# Mutating a nanobody against an Mrr domain protein

The surface this nanobody covers combines a largely nonpolar patch of β-strands with a neighboring helix that mixes nonpolar and polar side chains. It belongs to a type IV restriction endonuclease Mrr domain-containing protein from the TACK group of archaea, and the sequence shown may be just one domain.

Target: MSCKDANGESVIVQYKRYTSQKVSSPEIQKFIGMMITEYKAKKGIYITTTDFTKPARELAIKHGIELWNGAKIAKLLIEQRKKMQREKSFKPSNLSS

Starting nanobody: QVKLEESGGGSVQAGGSLRLSCAASGHISLIFSMGWFRQVPGKEREGVARIFTIFGLPWYADSVRDRFTISQDNAKNTVYLQMNSLKLEDTAIYYCTLDEIYFFSGFRDERVWGQGTQVTVSS

All structures and binding effects described here come from computation, not experiment. Numbering runs sequentially along each chain and follows no antibody scheme. Each step makes one binder mutation in the reference, the best design so far.

## Step 1: I54S

Per the model, I54S probably lowers affinity. The binder's Ile54, in CDR2, packs against target Trp68, whereas the serine variant has no reliable docked structure. A small polar group may be a poor substitute for this hydrophobic contact.

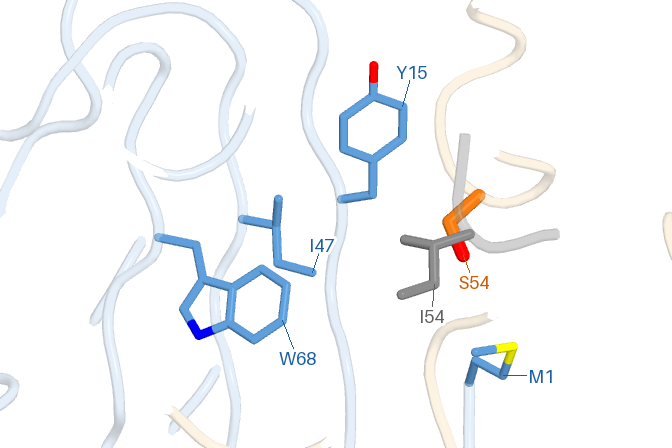
I54S near target Tyr15, Ile47 and Trp68, with the old side chain gray, the new one orange and target residues blue. The close-ups each come from a single predicted structure, whose polar contacts are dashed; the text goes by what most predictions agree on, which may be fewer bonds.

## Step 2: F104Y

Set against the reference, the F104Y variant is predicted to be an equivalent binder. In CDR3, Phe104 packs on target Glu66 and hydrogen-bonds to it through its own backbone. Tyrosine still packs there and bonds to the target backbone at Gly64 and Glu66, while binder Arg111 loses its packing on target Glu87.

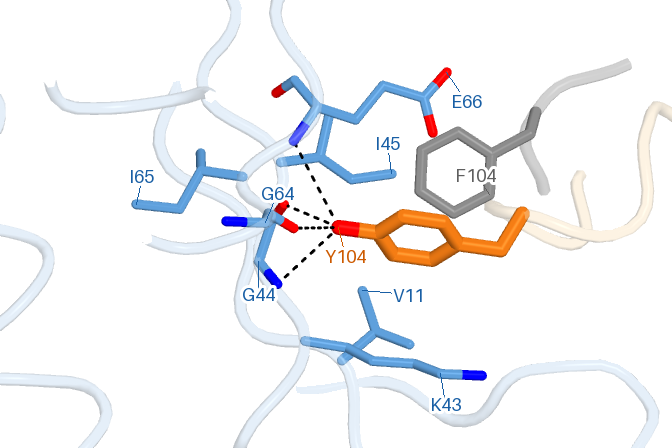
F104Y beside target Val11, Gly64 and Glu66.

## Step 3: L30V

With L30V, modelled affinity is retained. Leu30 in CDR1 touches target Cys3 and Trp68, but the shorter valine reaches only Cys3. The pose shifts and CDR3 trades contacts, which may offset the loss. The starting design remains the reference.

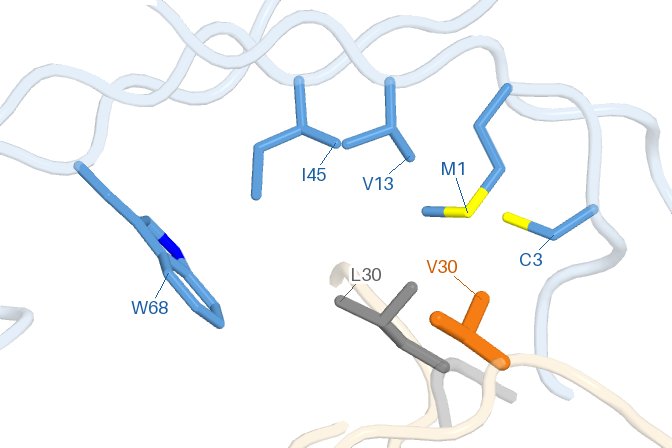
L30V near target Cys3, Val13 and Trp68.

## Step 4: F103W

The F103W variant's computed binding parallels the reference. Phe103 in CDR3 lies on target Asp5, Val11, Lys43 and Ile45. The larger indole exchanges Asp5 for Gly44 and keeps the rest, so extra ring area seems to add little.

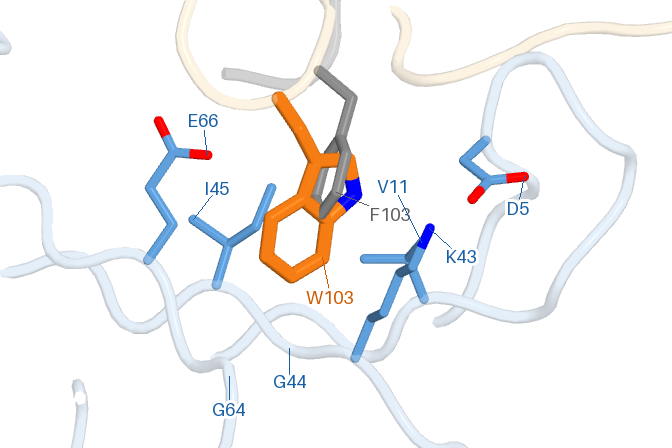
F103W among target Val11, Lys43, Gly44 and Ile45.

## Step 5: F103Y

The binder with F103Y should bind about as tightly as the reference. Tyrosine covers the same target residues as tryptophan, adds Glu66 and hydrogen-bonds to the Gly64 backbone. That bond may only repay the cost of taking the hydroxyl out of water.

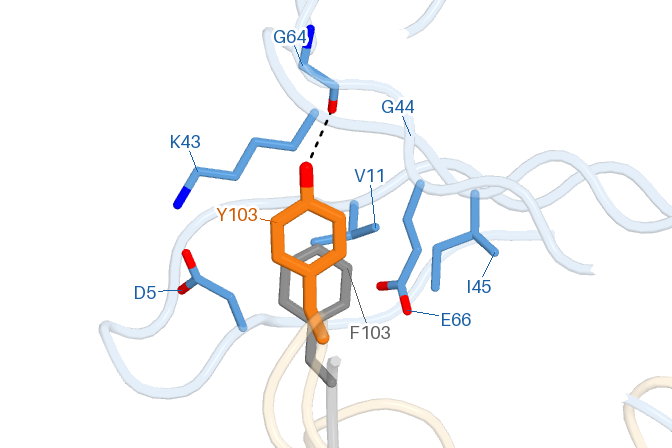
F103Y near target Lys43, Gly64 and Glu66.

## Step 6: F103P

The model suggests that F103P boosts affinity. Proline gives up target Lys43, keeps Asp5, Val11 and Ile45, and adds Cys3. Its binder neighbors Tyr102 and Phe104 now reach Asp5 and Val11 respectively, and binder Arg50 meets target Met84. Proline restricts the backbone, so it may hold CDR3 in a shape that fits the strands. This variant becomes the reference.

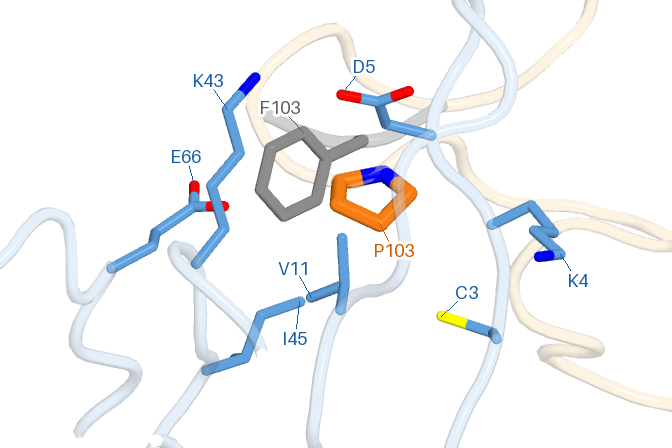
F103P against target Cys3, Asp5, Val11 and Ile45.

## Step 7: I54V

Compared with the new reference, the I54V variant is expected to be an equally strong binder. Valine loses target Trp68 and only grazes Tyr15 and Ile47. Given the serine result, branched, nonpolar character may matter more here than the Trp68 contact itself.

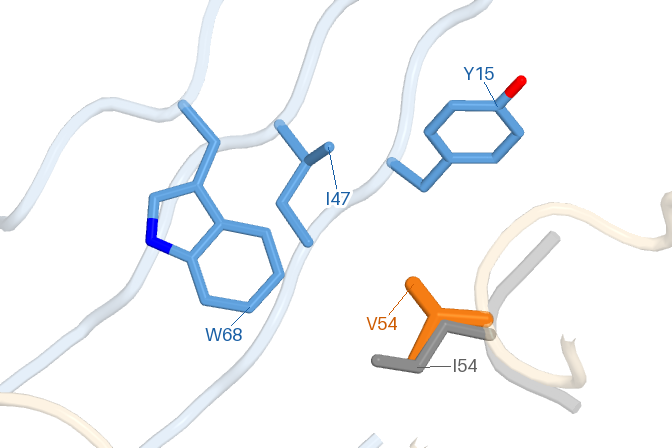
I54V near target Tyr15, Ile47 and Trp68.

## Step 8: F55Y

Predicted affinity diminishes with F55Y. Phe55 in CDR2 packs on target Tyr15, Ile73 and Leu77. Tyrosine leaves Leu77, gains Ile47 and Thr49, and forms hydrogen bonds with Arg17 and the Thr48 backbone. These gains do not explain the decline, though burying a hydroxyl may cost more than it returns.

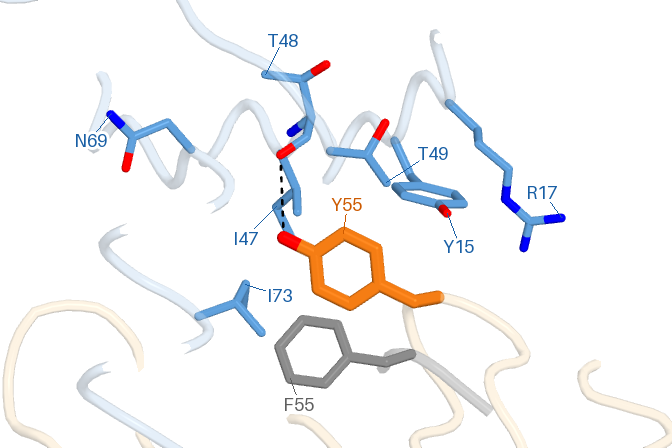
F55Y among target Tyr15, Arg17, Thr48 and Ile73.

## Step 9: F55L

The F55L variant's modelled binding matches the reference. Leucine keeps target Tyr15 and Ile73 and, like tyrosine, loses Leu77 while bonding to Arg17 through its backbone. Losing Leu77 alone is therefore unlikely to explain the previous step, and a nonpolar side chain seems sufficient without a ring.

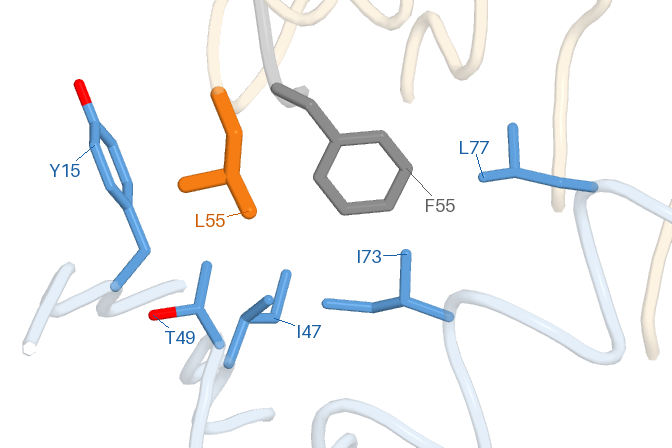
F55L near target Tyr15, Ile73 and Leu77.

## Step 10: P103L

The binder with P103L should bind less tightly than the reference. Leucine holds target Val11 and Ile45 but loses Cys3 and Asp5. The contacts that binder Arg50, Tyr102 and Phe104 gained with proline also vanish, consistent with proline organizing its surroundings.

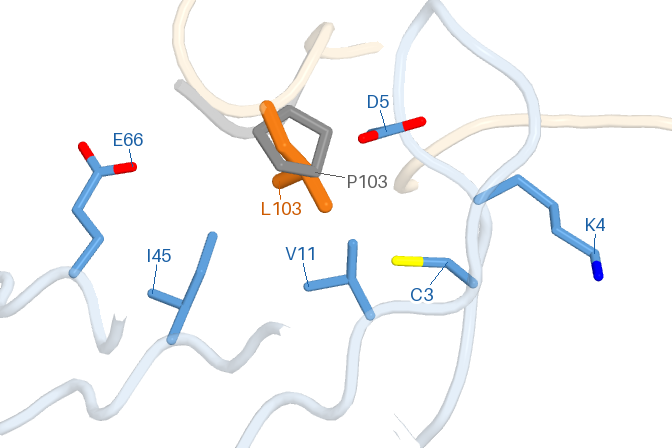
P103L near target Cys3, Asp5, Val11 and Ile45.

## Step 11: R50S

According to the model, R50S probably raises affinity. Arg50 in CDR2 packs on target Met84, while serine only brushes Gln80 and Met84. Elsewhere, binder Phe32 gains target Trp68, Phe37 gains Met84, and Ile28 pairs its backbone with Lys4, although some packing on Leu77 and Gln80 is lost. Removing a long, charged side chain may let the binder settle better. R50S joins F103P in the reference.

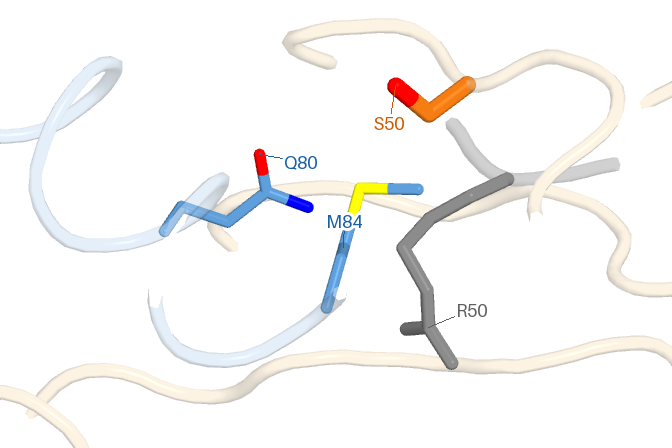
R50S beside target Gln80 and Met84.

## Step 12: P103F

Set against this reference, the P103F variant is predicted to be a much weaker binder. Proline now touches target Cys3 and Val11. The restored phenylalanine loses Cys3 and spreads over Val11, Lys43, Gly44, Ile45 and Glu66, but the pose shifts and binder Phe32 leaves target Trp68. A broader local footprint apparently cannot replace proline's fit.

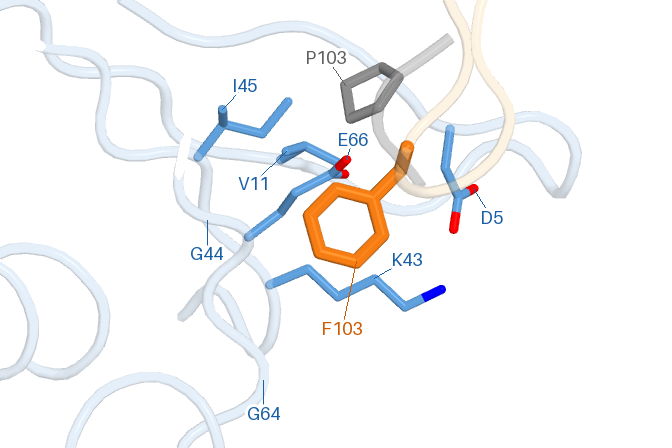
P103F near target Val11, Lys43, Ile45 and Glu66.

## Step 13: F104H

With F104H, computed affinity holds steady. Phe104 by now packs on target Val11, Lys43 and Gly64 through Glu66. Histidine keeps only Glu66, preserving the backbone hydrogen bond and adding another bond to it. All three rings tried here engage Glu66, which may be this position's main job.

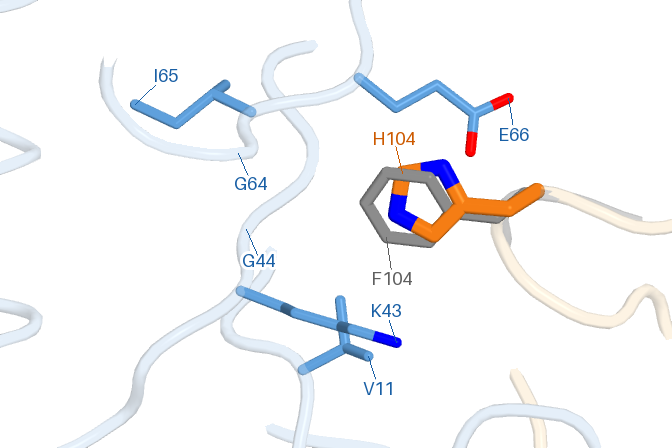
F104H near target Val11, Lys43 and Glu66.

## Step 14: P103R

The P103R variant's predicted binding falls far below the reference. Arginine abandons target Cys3 and Val11 and finds no stable partner. The pose moves, and binder Phe32 loses target Trp68 and Leu76. A flexible, charged chain likely supplies neither proline's constraint nor its nonpolar fit.

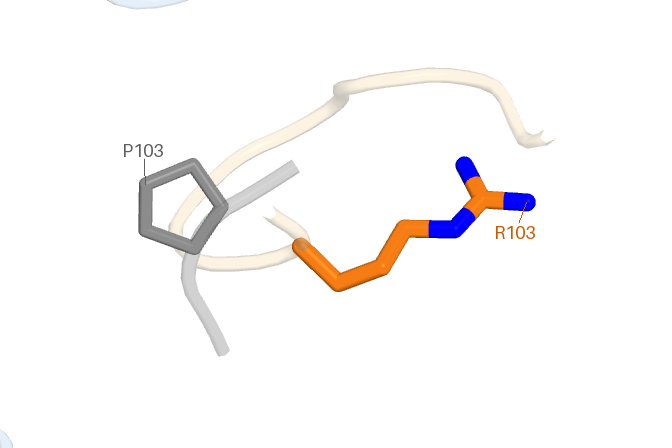
P103R with the old binder laid onto the new pose, where no target residue is close enough to draw.

## Step 15: F32T

The binder with F32T is expected to bind more weakly than the reference. Phe32 in CDR1 bridges strand and helix, touching target Trp68, Leu76, Leu77 and Gln80. Threonine makes no lasting contact and is probably too small to span them. Its binder neighbors find new contacts, apparently without making up the loss.

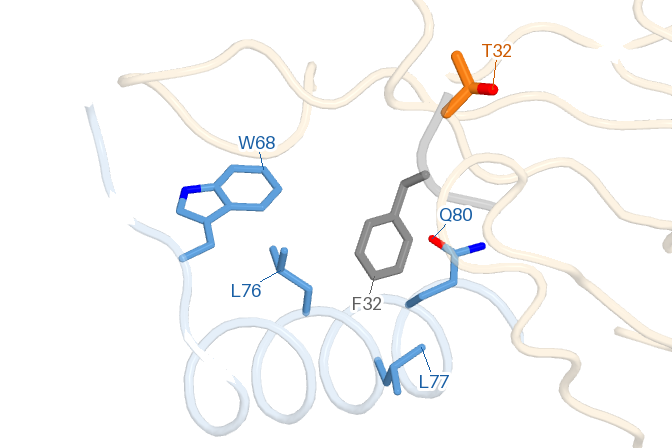
F32T near target Trp68, Leu76, Leu77 and Gln80.

## Step 16: I101K

Per the model, I101K probably reduces affinity. Ile101 in CDR3 packs on target Trp68 and Leu76. Lysine trades both for a salt bridge with Glu79, and binder Phe32 loses target Leu76 and Leu77. The charge pair seems worth less than the hydrophobic cluster it disturbs.

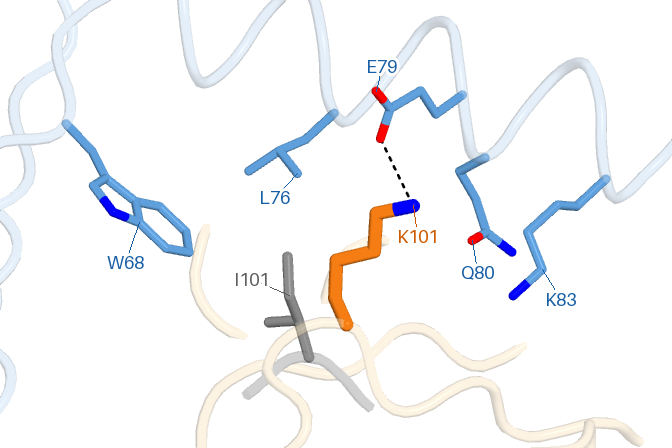
I101K near target Trp68, Leu76 and Glu79.

## Step 17: F107W

Relative to the reference, the F107W variant is predicted to be a stronger binder. Phe107 in CDR3 lies along the target helix on Leu76, Glu79, Gln80 and Lys83. Tryptophan keeps all four and adds a hydrogen bond to Glu79, which its indole NH can donate. Binder Ser50 also bonds to target Gln80, and Leu30 regains Trp68. Adding polar bonds while preserving this packing plausibly explains the gain, and F107W is kept.

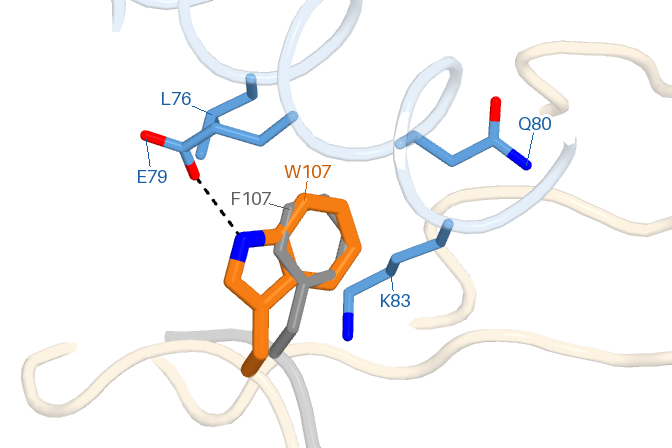
F107W along target Leu76, Glu79, Gln80 and Lys83.

## The final design

The best design combines R50S, F103P and F107W. Its predicted binding is far better than the starting nanobody's, and its interface is modelled with confidence.

Final nanobody: QVKLEESGGGSVQAGGSLRLSCAASGHISLIFSMGWFRQVPGKEREGVASIFTIFGLPWYADSVRDRFTISQDNAKNTVYLQMNSLKLEDTAIYYCTLDEIYPFSGWRDERVWGQGTQVTVSS

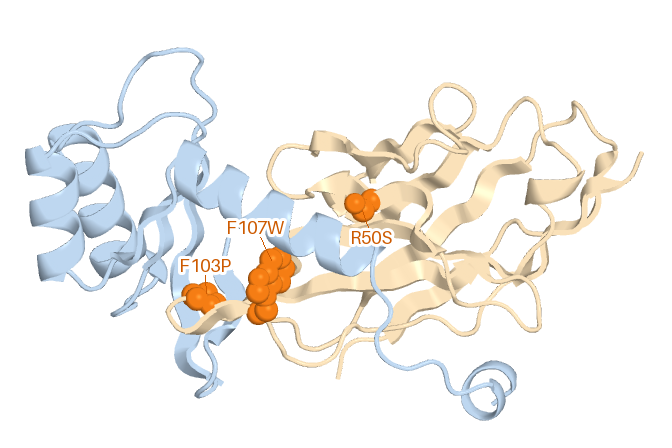
The final complex, with the target pale blue, the binder pale orange and the mutated side chains as orange spheres.

## What this target wants from a binder

The predictions favor hydrophobic cover over target Trp68 and Leu76, supplied by a large ring at binder position 32 and a nonpolar side chain at 101. Binder positions 54 and 55, near target Tyr15 and Ile47, also prefer nonpolar residues, with valine and leucine respectively tolerated.

Against the strands, the model favors proline at binder position 103, while 104 accepts several rings that engage target Glu66. Along the helix, it favors tryptophan at 107 and a small serine at 50, which joins binder Ser33 and Asp99 in hydrogen-bonding to target Gln80.

The predictions argue against serine at 54, tyrosine at 55, threonine at 32, lysine at 101 and replacing Pro103 with leucine, phenylalanine or arginine. A new hydrogen bond or salt bridge is no guarantee of a gain, and looks most promising when the existing packing survives.